# Nanobody variants against a Burkholderia DNA-binding protein

Target, a DNA-binding protein from Burkholderia: MCAMAYAEFQQELKKAQLTAREFARLIKMNESSITNYSSKGTVPSHLAVIAKLIGTMAAHEIDFRRVIRQMRIEPKRPRGGGTFPAVEKTRSETTRDDES

Starting nanobody (both chains numbered sequentially): QVQLVESGGGVVQPGRSLRLSCAASGFYFYSGYVGWYRQAPGKQRELVASIYIYIGEINYADSVKGRFTISRDNSKNTMYLQMNSLKPEDTAVYYCATRGWTGGGLIEYWGQGTQVTVSS

All structures and outcomes here come from computation rather than measurement.

## Trial 1: L106V

Q: The binder's L106, in CDR3, rests against target E61. What does the shorter valine do here?

A: Predicted binding is reduced, so the starting design remains the template for further mutations. The variant has no reliable pose, but valine may be too short to reach E61.

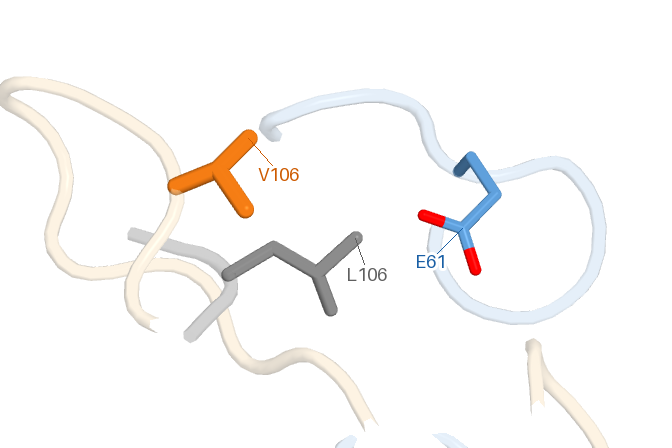
L106V beside target E61, with the old side chain gray, the new one orange and target residues blue. In every panel, a dashed line is a polar contact in that particular model; the description keeps to bonds found in a majority of the models.

## Trial 2: Y30N

Q: In CDR1, Y30 lies against target K14 and K15. What if a small amide replaces its ring?

A: Predicted binding is improved, and Y30N joins the template. N30 touches only K14. A compact polar group may suit these charged lysines better than a bulky ring, though the contacts alone do not explain the gain.

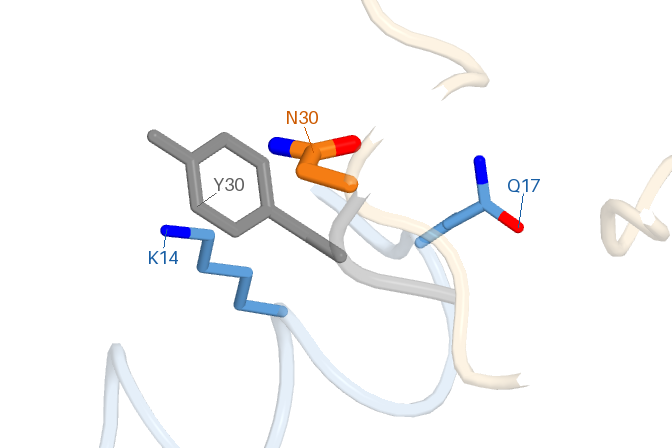
Y30N near target K14 and Q17, with the old binder laid onto the new pose.

## Trial 3: S31P+W101L

Q: S31 in CDR1 grazes target Q17. W101 in CDR3 contacts target A16, Q17, A58 and E61 through F64, with hydrogen bonds from its backbone to Q17 and its side chain to the A58 backbone. How do proline and leucine fare?

A: This is a far poorer predicted binder, with no dependable pose. Leucine probably cannot cover tryptophan's patch, and proline may strain CDR1, but their effects cannot be separated.

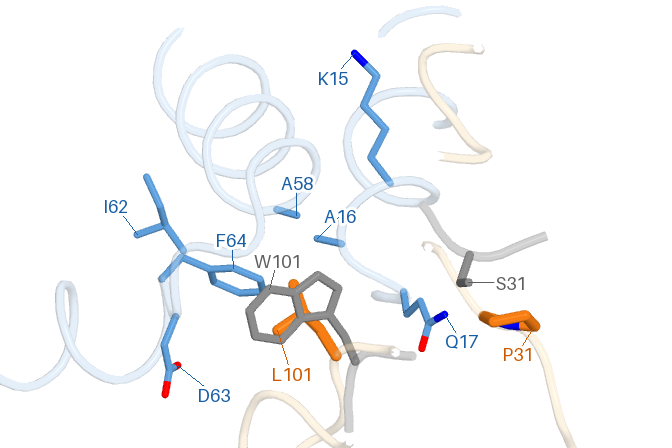
S31P+W101L with target K15, A16, Q17, A58, I62, D63 and F64.

## Trial 4: L106N

Q: Binder L106 leans on target E61. What about asparagine, similar in size but polar?

A: Predicted binding falls sharply. The complex cannot be modelled with confidence, but leucine's nonpolar surface, perhaps lying along the glutamate's carbon chain, seems to matter.

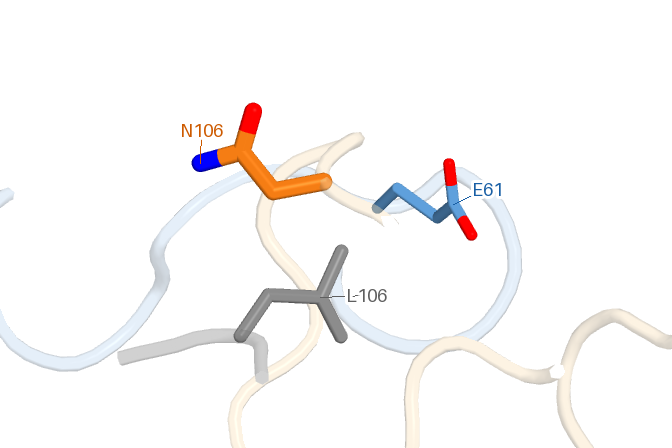
L106N near target E61, with the variant laid onto the template's pose.

## Trial 5: N30Y+S31R

Q: Binder N30 touches target K14, and S31 skims Q17. What follows when tyrosine returns with an arginine beside it?

A: Predicted binding is greatly reduced, and no clear pose emerges. Undoing Y30N probably accounts for some of the loss, and arginine may add repulsion near the target's lysines.

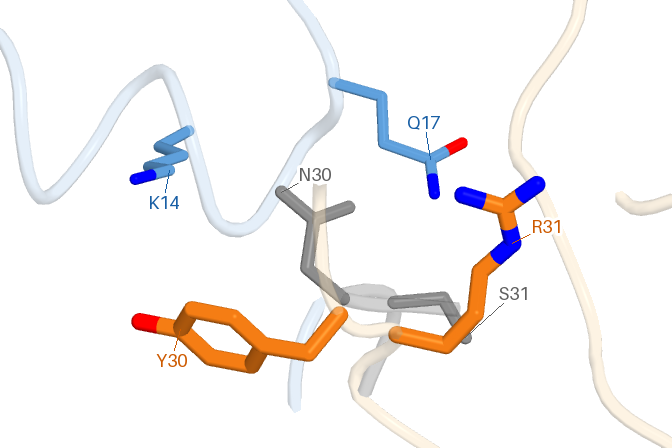
N30Y+S31R with target K14 and Q17.

## Trial 6: Y54W

Q: In the template, Y54 of CDR2 sits against target K15. Does a larger ring make a difference?

A: Predicted binding is essentially unchanged, so Y54 stays. Tryptophan reaches target K14 and A59 as well as K15. The site seems to accept either aromatic, and broader contact need not bring a benefit.

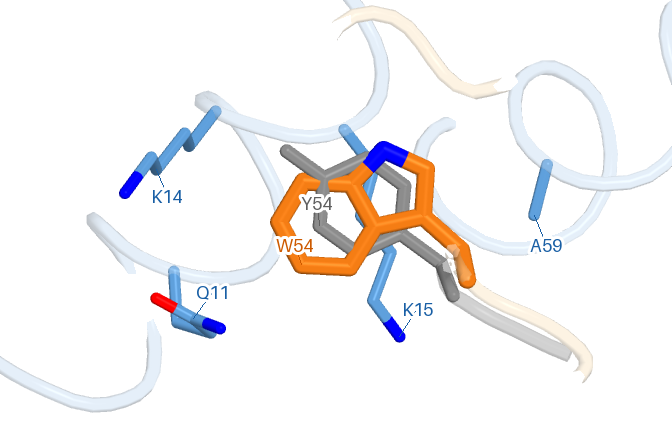
Y54W with target Q11, K14, K15 and A59.

## Trial 7: W101Y

Q: Binder W101 spans target A16, Q17, A58 and E61 through F64. Can tyrosine, also an aromatic hydrogen-bond donor, take its place?

A: The variant is a much poorer predicted binder and cannot be placed reliably. The size and shape of tryptophan's double ring probably matter beyond its aromatic character.

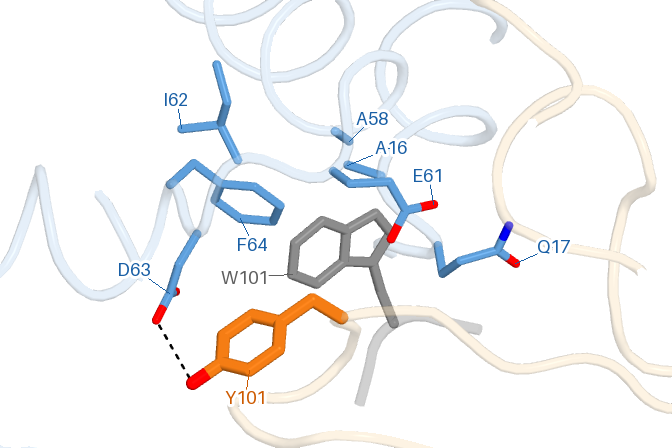
W101Y with target A16, Q17, A58 and E61 through F64.

## Trial 8: S31A+G103E

Q: S31 lightly touches target Q17, and G103 in CDR3 brushes target R65. What do alanine and glutamate bring?

A: Together they give a better predicted binder, which becomes the template. A31 still only grazes Q17, while E103 forms salt bridges with target R65 and R69, despite lying near the like-charged target E22. The charge pairing is a plausible cause, but neither mutation is tested alone.

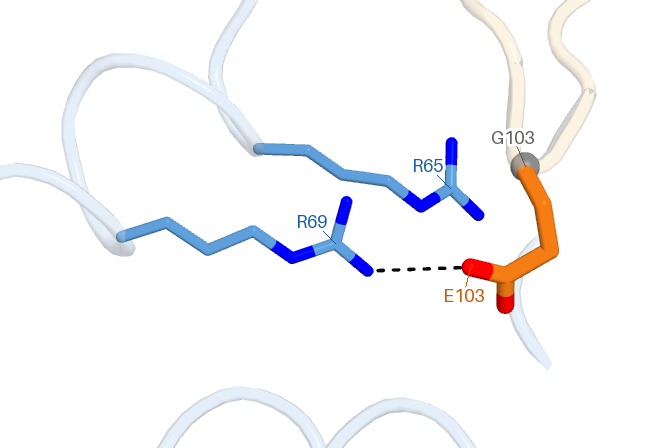
G103E with target R65 and R69.

## Trial 9: W101Y

Q: On the updated template, W101 still covers the patch around target A58 and F64. How does tyrosine do in this setting?

A: Predicted binding again drops steeply, with no trustworthy pose. Binder A31 and E103 apparently cannot compensate for losing the indole ring.

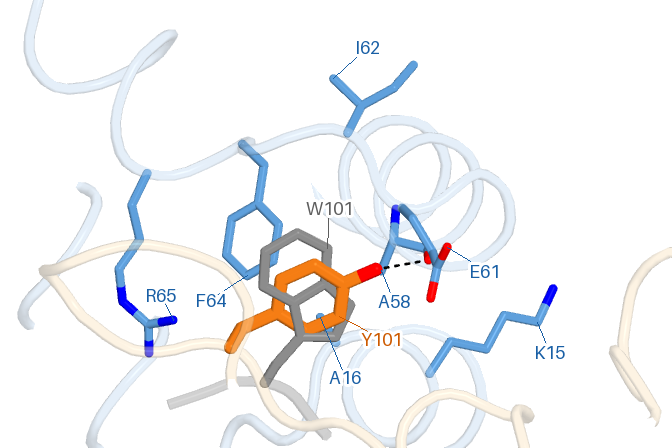
W101Y with target K15, A16, A58, E61, I62, F64 and R65.

## Trial 10: Y33K

Q: Y33 in CDR1 makes only glancing contact with target E61. What happens with a positively charged lysine?

A: Predicted binding is strongly reduced. K33 hydrogen-bonds to E61 through its backbone but forms no salt bridge, and target A59 trades binder I55 for Y54. The tyrosine may support the binder's loops, a role that target contacts would not reveal.

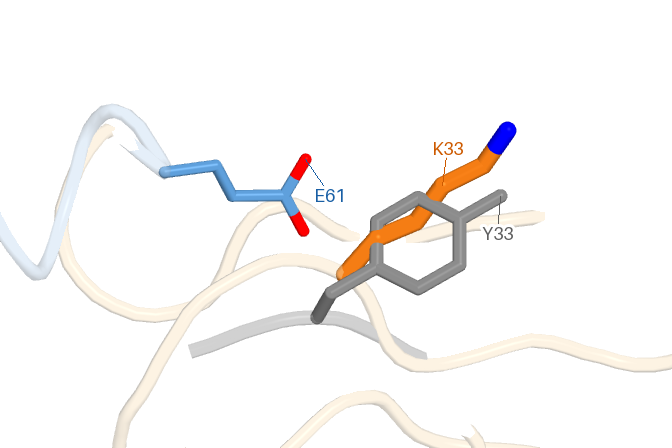
Y33K beside target E61.

## Trial 11: R99H

Q: R99 in CDR3 lies along target E61 and forms a salt bridge with it. Can histidine serve?

A: The result is a far poorer predicted binder. H99 touches and hydrogen-bonds to E61, but the salt bridge is gone. Other contacts rearrange, with binder A31 meeting target K15 and A59, and W101 no longer pressing on Q17. Histidine is shorter and mostly neutral, so the lost charge pair is the likely cause.

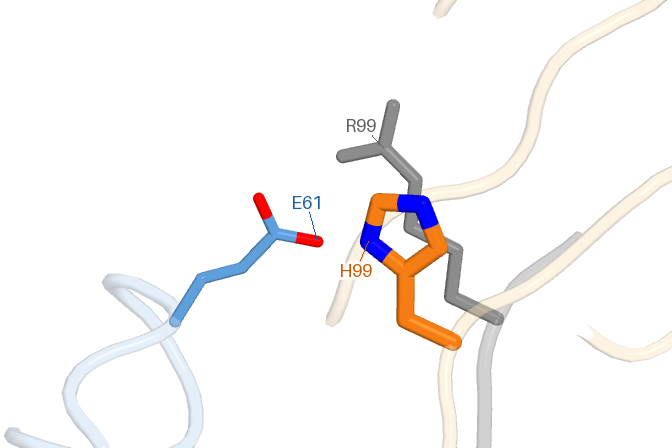
R99H beside target E61.

## Trial 12: W101F

Q: Besides covering its broad patch, binder W101 donates a hydrogen bond to the target's A58 backbone. How does phenylalanine compare?

A: Predicted binding is much reduced. F101 keeps target A58, E61, F64 and the backbone bond to Q17, but loses A16, I62, D63 and the bond to A58. A smaller ring with no donor probably explains the loss.

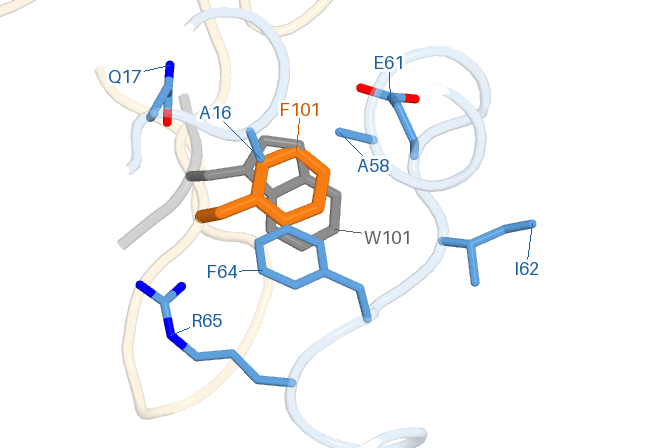
W101F with target A16, Q17, A58, E61, I62, F64 and R65.

## Trial 13: L106K

Q: Binder L106 contacts the acidic target E61. What if lysine offers the opposite charge?

A: Lysine makes a much poorer predicted binder, with an uncertain pose. Alongside valine and asparagine, this suggests that the position needs leucine's nonpolar bulk, even beside an acid.

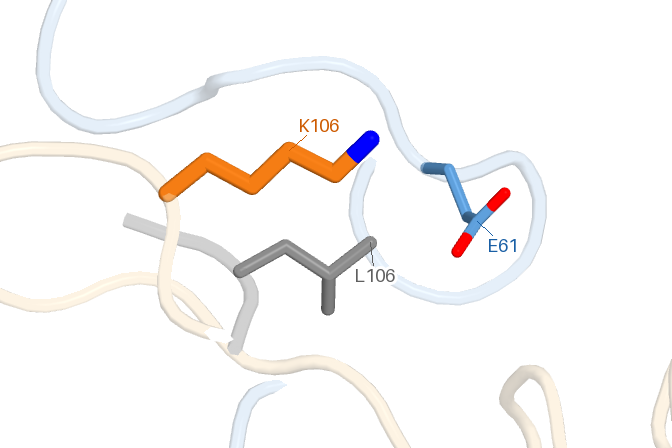
L106K beside target E61.

## Trial 14: F29Y+R99Y

Q: F29 in CDR1 has no consistent target contact, while R99 pairs with target E61. What comes of tyrosine at both?

A: Predicted binding falls far below the template's, and no pose is convincing. Losing the salt bridge would fit the R99H result, although F29Y may contribute.

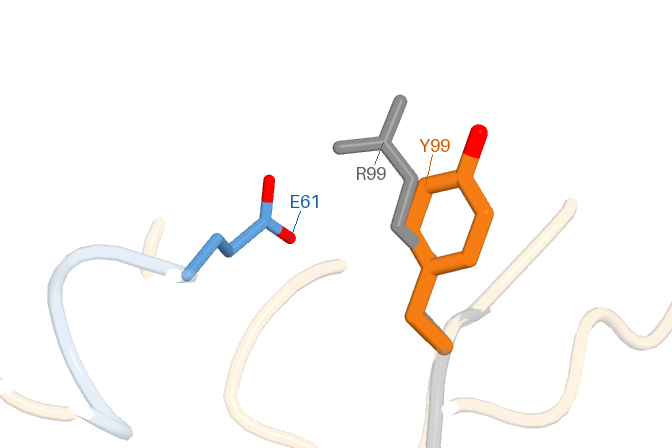
R99Y near target E61, with the variant laid onto the template's pose.

## Trial 15: E103W

Q: Binder E103 bridges to target R65 and R69 but sits near the acidic E22. How does a large neutral ring fare?

A: Predicted binding is greatly reduced. The pose shifts, and W103 rests on R65 with both salt bridges gone. Attraction to the arginines seems to outweigh any repulsion from E22.

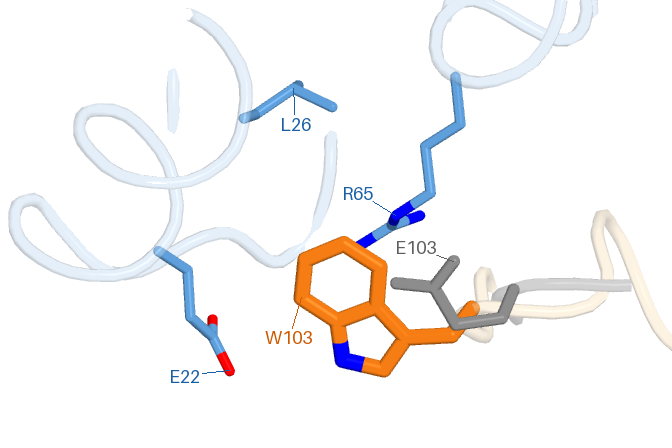
E103W with target E22, L26 and R65, with the old binder laid onto the new pose.

## Trial 16: G32V

Q: G32 in CDR1 makes no steady contact with the target. What does adding a branched side chain do?

A: Predicted binding is improved, and G32V enters the template. V32 lightly touches target K15, A58, A59 and E61. Binder N30 gains a hydrogen bond to the target's K14 backbone, while W101 lets go of Q17. Valine may fill a small gap or steady a flexible loop.

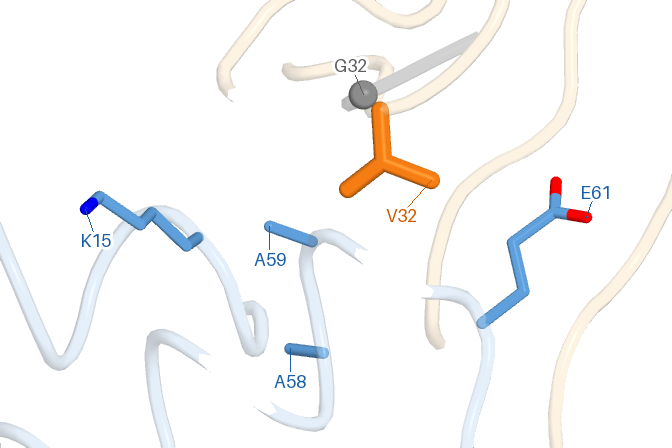
G32V with target K15, A58, A59 and E61.

## Trial 17: Y28T+W101Y

Q: Y28 in CDR1 now skims target Q17, and W101 covers target A16, A58 and E61 through F64. What do threonine and tyrosine do?

A: They give a far poorer predicted binder. T28 has no stable contact. Y101 touches A16, A58 and F64, and hydrogen-bonds to the backbone of I62 instead of A58. Given the earlier W101Y trials, that smaller footprint is the likely main cause.

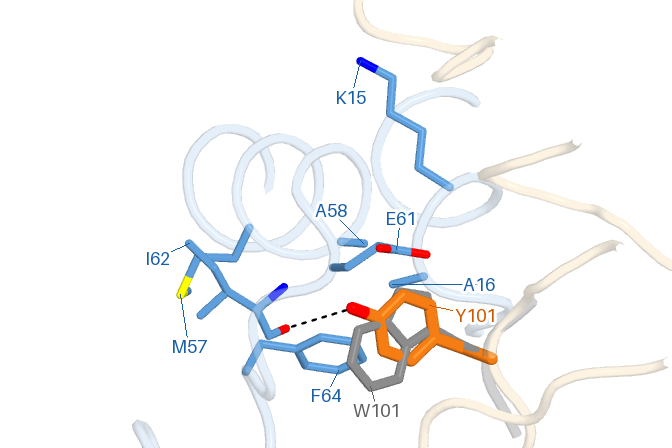
W101Y with target K15, A16, M57, A58, E61, I62 and F64.

## What this target wants from a binder

The best design carries Y30N+S31A+G32V+G103E and is a far better predicted binder than the start, with a confidently modelled interface.

Final sequence: QVQLVESGGGVVQPGRSLRLSCAASGFYFNAVYVGWYRQAPGKQRELVASIYIYIGEINYADSVKGRFTISRDNSKNTMYLQMNSLKPEDTAVYYCATRGWTEGGLIEYWGQGTQVTVSS

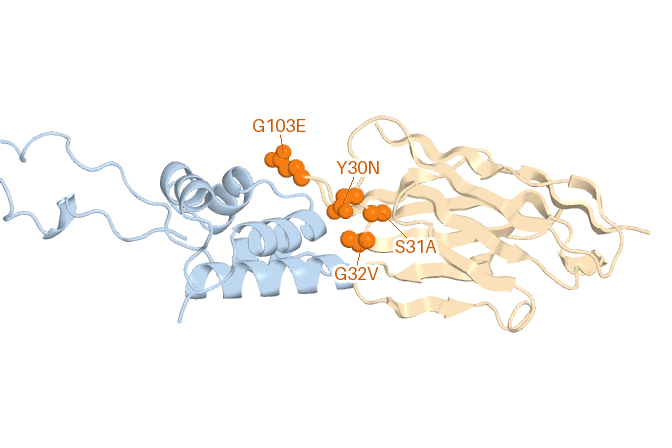
The final complex, with the target pale blue, the binder pale orange and side chains that differ from the start as orange spheres.

The predictions favor an interface built on CDR3. Tryptophan at 101 covers target A16, A58 and E61 through F64 and hydrogen-bonds to the A58 backbone. Arginine at 99 pairs with target E61, which leucine at 106 and Y52 of CDR2 also flank. The backbone of binder T102 bonds to target R65. Glutamate is favored at 103, though its salt bridges are not among the final model's firm contacts.

In CDR1, the predictions favor compact residues: asparagine at 30 by target K14 and valine at 32, with alanine acceptable at 31. In CDR2, tyrosine or tryptophan suits position 54 against target K15, while I55 meets target A59 and H60.

They argue against smaller side chains at 101, losing the charge at 99 or 103, shorter or polar residues at 106, and placing lysine at 33 or 106 merely because target E61 is near.